Designing a minibinder against FliL

Our target is the flagellar protein FliL from Burkholderiales: MSAATAQSDSNRSAWTVILAGAALIATLAMGTWGWQKYAHPPEELVRPAPIYLSIDKIESKMSDGSVLAFKFGLQLKDPKDQQVLGPYAPAFRSMVANLTTELTYQDLSGPDSMTEMGGYIEYTLNDYLTQQGLPQRINGVLFEDWLLLM

Our starting design is a 78-residue minibinder: MSEEERRQVEEIARGLSPEHAAAVRELARRADLTGLNIPGFLFEFRVRRRRGPLSPEEVAEEIAAFRRQVEAAERALA

Backbone model:
Amino acid sequence: MSAATAQSDSNRSAWTVILAGAALIATLAMGTWGWQKYAHPPEELVRPAPIYLSIDKIESKMSDGSVLAFKFGLQLKDPKDQQVLGPYAPAFRSMVANLTTELTYQDLSGPDSMTEMGGYIEYTLNDYLTQQGLPQRINGVLFEDWLLLM
Amino acid sequence: MSEEERRQVEEIARGLSPEHAAAVRELARRADLTGLNIPGFLFEFRVRRRRGPLSPEEVAEEIAAFRRQVEAAERALA
Repeated sequence: MSAATAQSDSNRSAWTVILAGAALIATLAMGTWGWQKYAHPPEELVRPAPIYLSIDKIESKMSDGSVLAFKFGLQLKDPKDQQVLGPYAPAFRSMVANLTTELTYQDLSGPDSMTEMGGYIEYTLNDYLTQQGLPQRINGVLFEDWLLLM
Repeated sequence: MSEEERRQVEEIARGLSPEHAAAVRELARRADLTGLNIPGFLFEFRVRRRRGPLSPEEVAEEIAAFRRQVEAAERALA
């Protein structure tokens, strides 16, 4: 804004130019440097890590004589669910071991087999929880070991 | 629901009676709305069917199990 502009403000809104200049300066000062530092909304609370119920290793002879050995954890949404479901771990292990006796090497040799088996375990165990009248849910299966031998 | 999952559901339904096919399609749609794990059902059905065609009674058992899971998932969302 030049001094010459200030001298010619008879019927003109020189205030508009001054106001625009001030608004621009304030926006630049706050938006460029301060806004970048304050662009973050209130920081989201730190979320706890997912809760897993670990199931002891299973070694199973499948229906075609192949051997499957694996260890897995059941993902739960909340630590209270672990306390409720922890006593069921032996039953979960037994049910999953039983599932594997019906499988063959071919069922498990594909590129997505661990994901599919995890979904199968989750589906089967959640049905059991429903049958027991339990509201808790398994939200995923994570395999720690996985060994498939012909 | 992924395209592959939708294709697999339809493949299963085409091999069933009209009543069972309608049930499977409806339950798959409801499961998708709740976030229930459809791949688990698909895997179980594939494994059982590999040993030979499922009887109408065996199909009904699979549908009943799937229905229980879908209904439980719907209650959890309420």

The site is mostly helical. One stretch of the target offers E102, L103 and D107, and another runs from T115 to Q131, where Y120 and Y123 sit among the acidic E116, E122 and D127. The binder meets this surface with its third and fourth helices and the loop before helix 3. Every structure and binding effect we will look at is computed, and none has been measured.

Step 1. We begin with R51W and R75A, which together are expected to weaken the complex. Binder R51, on helix 3, rests against target E102 and hydrogen-bonds to its backbone, while R75, on helix 4, only grazes target T130. The variant has no reliable modelled position. Losing the R51 bond is a plausible cause, but we cannot separate the two replacements. The starting design remains the running best.

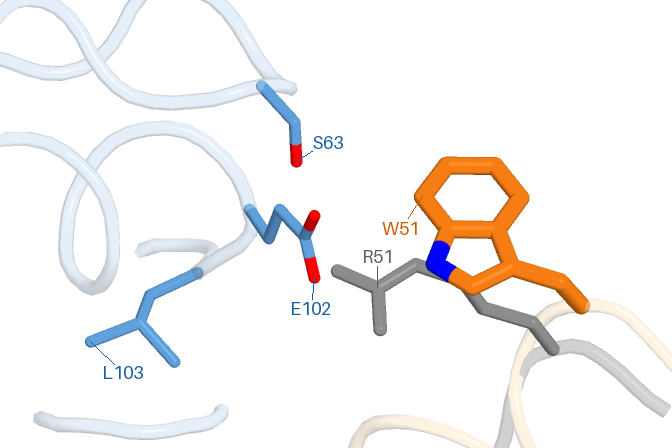
R51W near target S63, E102 and L103, with the old side chain in gray, the new one in orange and target residues in blue. Here and below, any dashes link polar atoms that lie close in one sampled model; the discussion ignores those that don't recur across predictions.

Step 2. If F41V is introduced on helix 3, the predicted verdict is essentially no change. Valine leans on target Y123, as phenylalanine does, but the binder shifts. Its F43 reaches target M117 and its E44 hydrogen-bonds to Y120, while its E4 comes close to the like-charged D112. The salt bridges of binder R50 and R68 disappear, as does the contact of V47 with target L103. Gains and losses may cancel, and we keep F41.

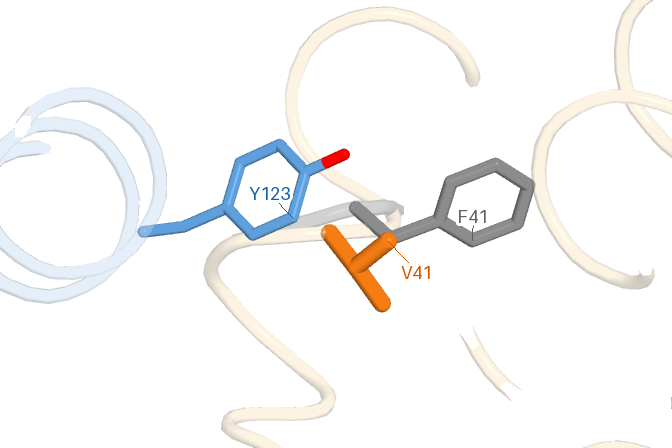
F41V beside target Y123.

Step 3. Following N37S, the modelled complex is about equally stable. This loop asparagine hydrogen-bonds to target E122, whereas the shorter serine holds no lasting contact. Binder R50 picks up a bond to the backbone of target E102, which might compensate. The running best stands.

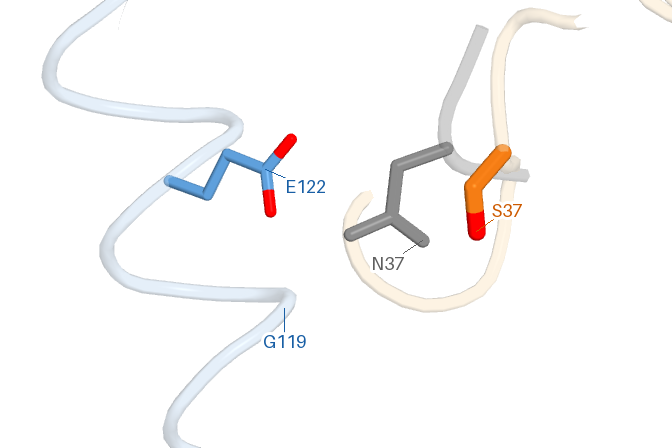
N37S with target G119 and E122.

Step 4. With N37E, the binder is expected to bind about as tightly. The bond to target E122 goes again, this time with nothing gained elsewhere. So that bond seems to be worth little, perhaps because water can satisfy the same groups. We stay with asparagine.

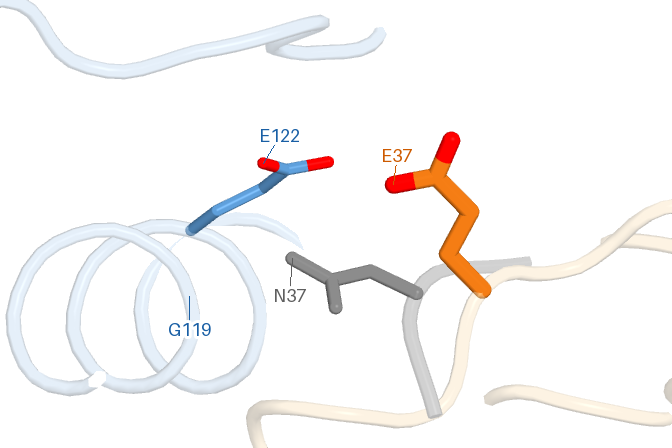
N37E with target G119 and E122.

Step 5. Notice that R68S, on helix 4, is expected to leave the complex much as it is. Arginine forms a salt bridge with target D127; serine merely brushes T130. Meanwhile binder N37 settles against target G119, and binder E44 against Y123. The bridge appears dispensable here, but removing it brings no advantage, so R68 stays.

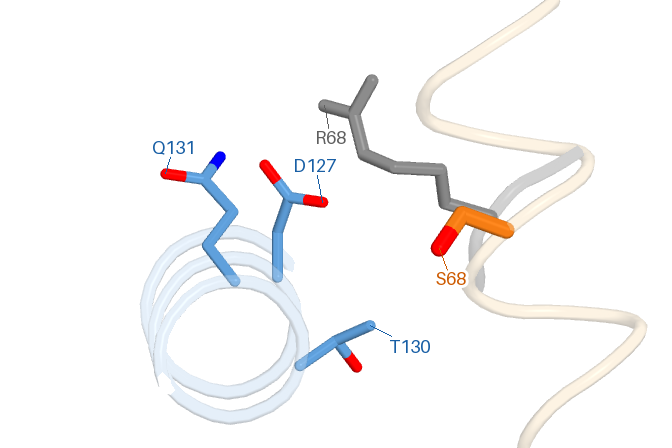
R68S near target D127, T130 and Q131.

Step 6. If we introduce G40V and R46K, both on helix 3, the prediction is severe impairment. Binder G40 lies just at the surface of target G119, Y120 and Y123, and R46 pairs with target E116. No convincing bound arrangement emerges. Lysine keeps the positive charge, so I suspect that valine crowds a close approach, though neither replacement is tried alone. We discard both.

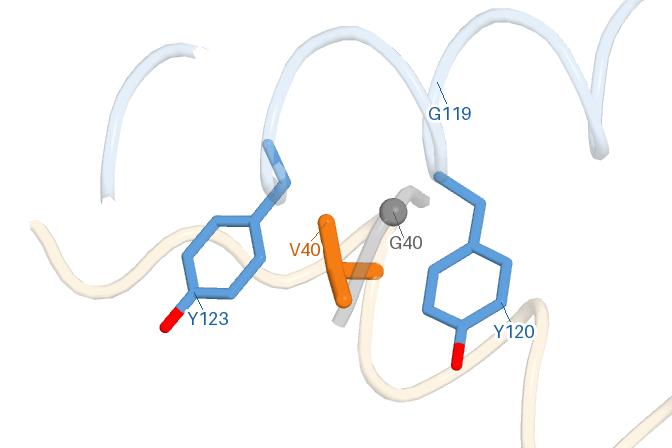
G40V facing target G119, Y120 and Y123.

Step 7. Following V47H and E62L, predicted stability is about the same. On helix 3, histidine keeps valine's contact with target L103 and extends to E102. On helix 4, leucine skims target Y123 just as glutamate does. Binder R68 also meets target Q131. The added contact brings no clear benefit, and neither replacement is kept.

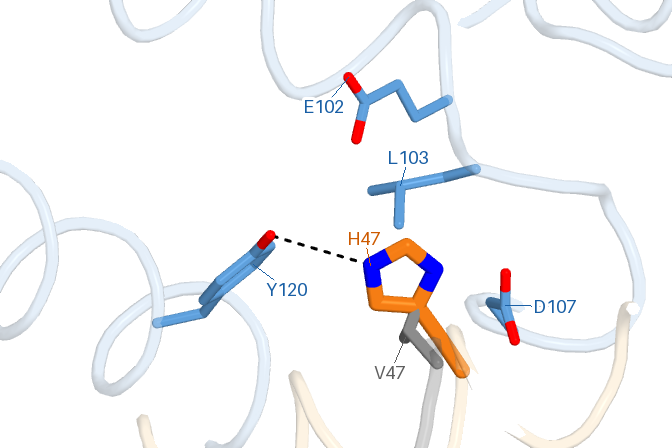
V47H among target E102, L103, D107 and Y120.

Step 8. With F43T, on helix 3, we expect roughly equal binding. The phenylalanine ring lies against target E116 and Y120, and threonine retains only Y120. Binder E44 adds contact with target Y123, and binder R68 with Q131. A smaller, uncharged side chain apparently suffices here, but the running best keeps F43.

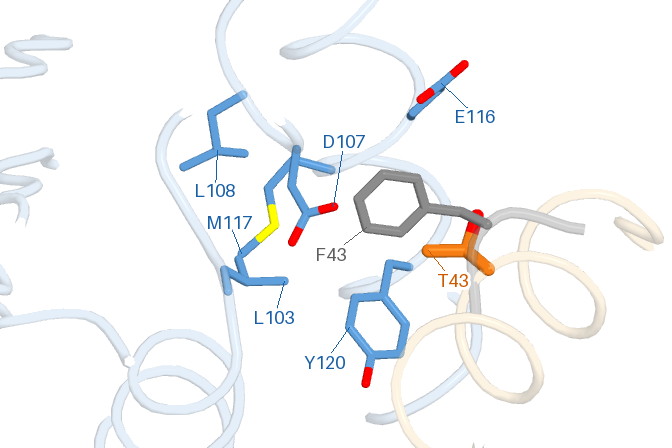
F43T amid target L103, D107, L108, E116, M117 and Y120.

Step 9. Now take E44I and V47Y, a helix 3 pair expected to weaken the complex. Beforehand, binder E44 rests on target Y120 and V47 on L103; afterwards, the binder cannot be placed with confidence. Position 47 accepted histidine, but tyrosine may be too large, or isoleucine may fit poorly against Y120. We cannot tell which, and we drop the pair.

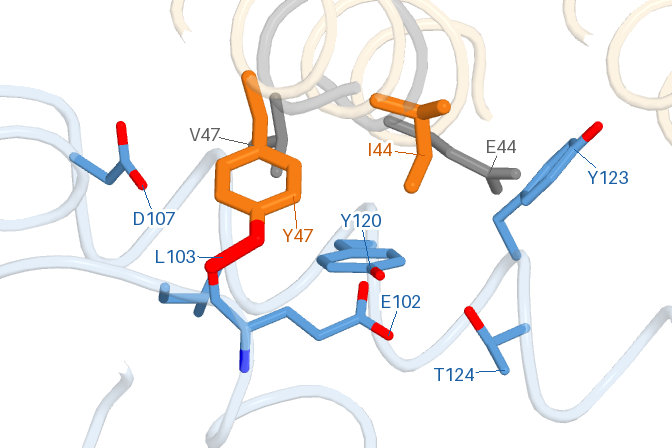
V47Y and E44I with target E102, L103, D107, Y120, Y123 and T124.

Step 10. If N37Y and R50Y are introduced, the computed verdict is a large impairment. They remove the loop's hydrogen bond to target E122 and a helix 3 salt bridge to target D107, and the binding mode becomes uncertain. Each interaction has been lost before without a net cost, so accommodating one or both bulky rings may be the difficulty. The starting design is still the running best.

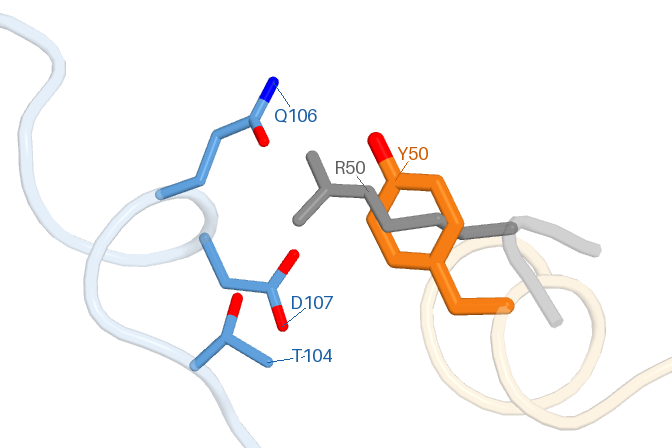
R50Y near target T104, Q106 and D107.

Step 11. Following A65Q, the modelled complex is more stable. From helix 4, alanine scarcely reaches target Y123 and D127, while glutamine lies against both. Its longer, neutral side chain probably fills a gap, and its amide suits a partly polar surface. This becomes the running best.

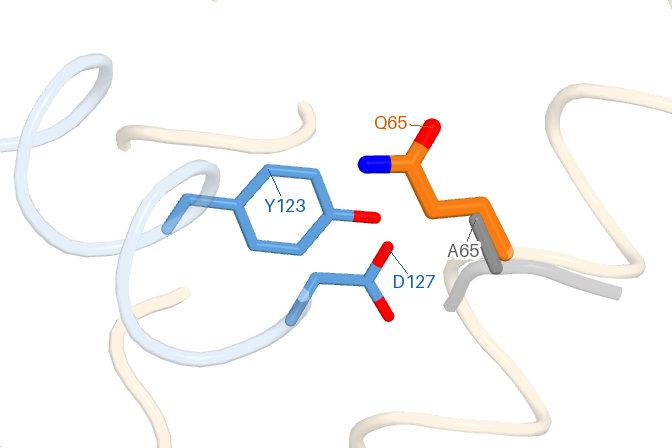
A65Q beside target Y123 and D127.

Step 12. With N37P added, the binder is expected to bind much more tightly. Proline gives up the hydrogen bond to target E122 and hardly touches that residue. Over on helix 4, binder Q69 trades a bond to the backbone of target Y123 for bonds to D127 and T130. Serine and glutamate also lost the E122 bond, without this gain, so I infer that proline's rigidity helps, perhaps by shaping the loop and reseating the helices. We carry P37 forward with Q65.

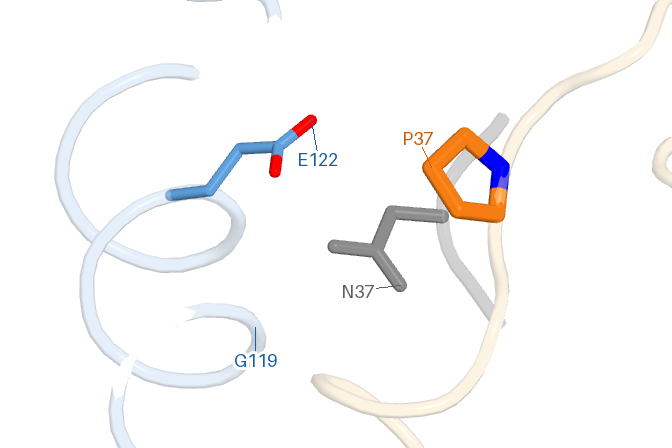
N37P with target G119 and E122.

Step 13. Note that Q69L is expected to weaken the complex. Leucine covers the same target residues as glutamine, namely Y123, N126 and D127, but cannot hydrogen-bond to D127 or T130. Binder R68 gains contact with target Q131, apparently too little to compensate. The amide seems to matter here, and we keep Q69.

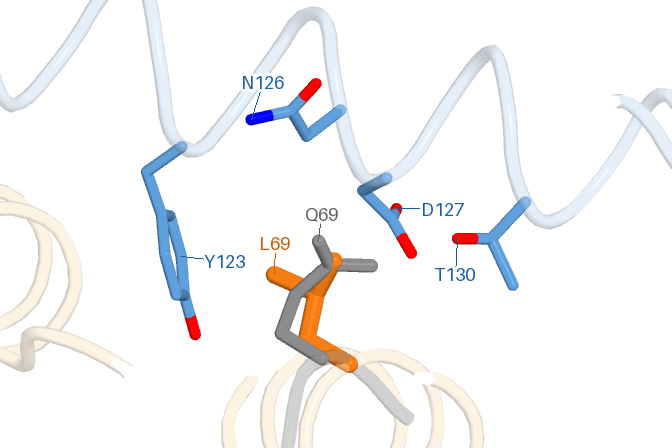
Q69L against target Y123, N126, D127 and T130.

Step 14. If Q65N is introduced, predicted binding is strongly impaired. Asparagine has the same amide but is one carbon shorter, and it only just reaches target Y123 and D127. Binder Q69 also loses its bonds to D127 and T130, returning to the Y123 backbone. Length at position 65 therefore seems to support both its own contacts and those of Q69. Q65 stays.

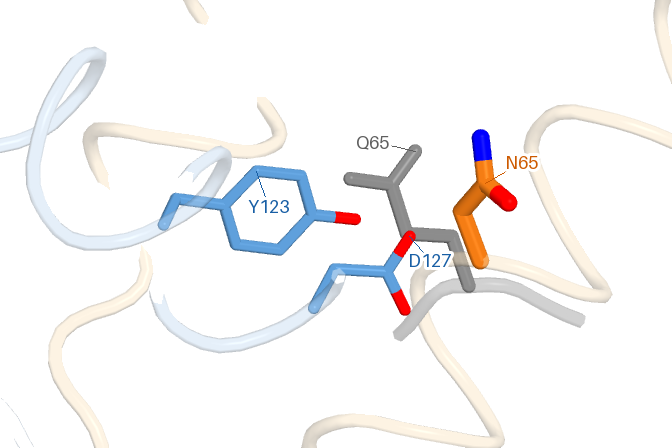
Q65N beside target Y123 and D127.

Step 15. Following F43E, the complex is predicted to be far less stable. In the running best, this ring nestles against target L103, E116 and Y120; with glutamate, there is no dependable fit. Threonine was tolerated, albeit in the starting design, so losing the ring is probably not the whole story. More likely, a negative charge is unwelcome in a partly hydrophobic patch beside target E116. We retain F43.

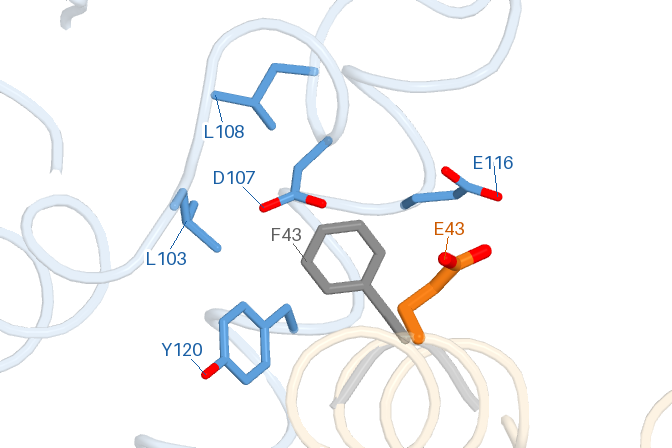
F43E, laid onto the earlier design's pose, with target L103, D107, L108, E116 and Y120.

Step 16. With P39V and P56D, the binder is expected to bind more tightly. On helix 3, proline has no persistent contact at position 39, whereas valine rests against target E116. Position 56, on helix 4, makes no stable contact either way. The new valine contact is the visible explanation, but an effect of either replacement on the binder's own fold remains possible. Both join the running best.

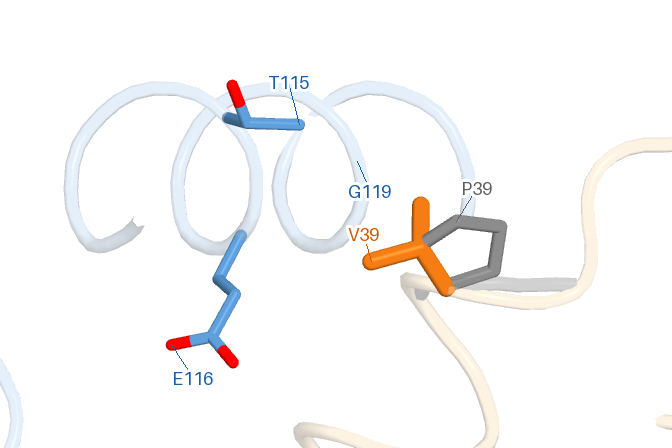
P39V near target T115, E116 and G119.

Step 17. Here we try E62Y, which is expected to leave the complex essentially unchanged. Like glutamate, and like leucine earlier, tyrosine at this helix 4 position makes only glancing contact with target Y123. The position seems too peripheral to matter much, and E62 stays.

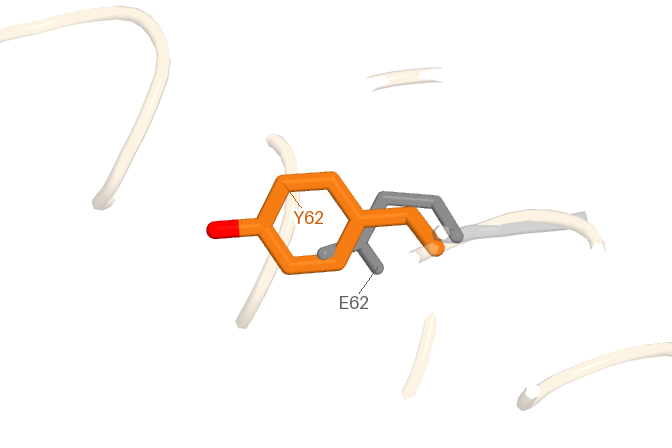
E62Y, with no target residue close enough to be drawn.

The best design overall carries N37P, P39V, P56D and A65Q. It has a confidently modelled interface and is predicted to bind far better than the start: MSEEERRQVEEIARGLSPEHAAAVRELARRADLTGLPIVGFLFEFRVRRRRGPLSDEEVAEEIAQFRRQVEAAERALA

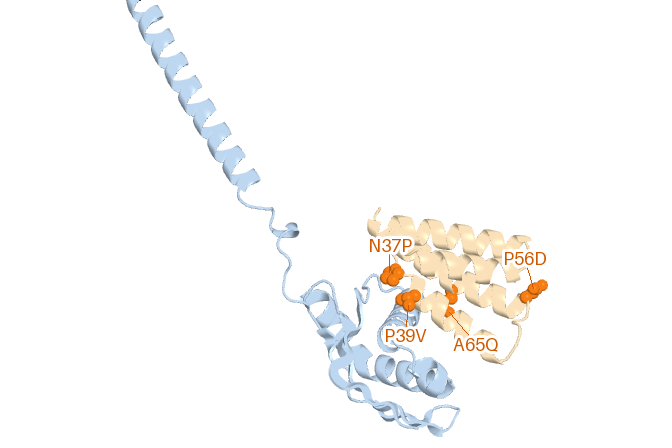
The final complex, with the target in pale blue, the binder in pale orange and side chains that differ from the start as orange spheres.

So what does this target want? The predictions favor a helix 3 that covers target L103, E116, Y120 and Y123, using binder V39, F41, F43, E44 and V47. Position 43 should be uncharged, though it need not be aromatic. Binder R46, R50 and R51 meet target E116, D107 and the E102 backbone, although their individual value is unresolved. On helix 4, the clearest preferences are glutamine at 65, for its reach to target Y123 and D127, and glutamine at 69, for its hydrogen bonds to D127 and T130. Proline is favored at loop position 37, while positions 62 and 68 look forgiving.

The predictions argue against glutamate at 43, a shorter side chain at 65 and leucine at 69. They also suggest caution with valine at 40, isoleucine at 44 and large aromatics at 37, 47, 50 or 51, though that evidence comes only from paired replacements.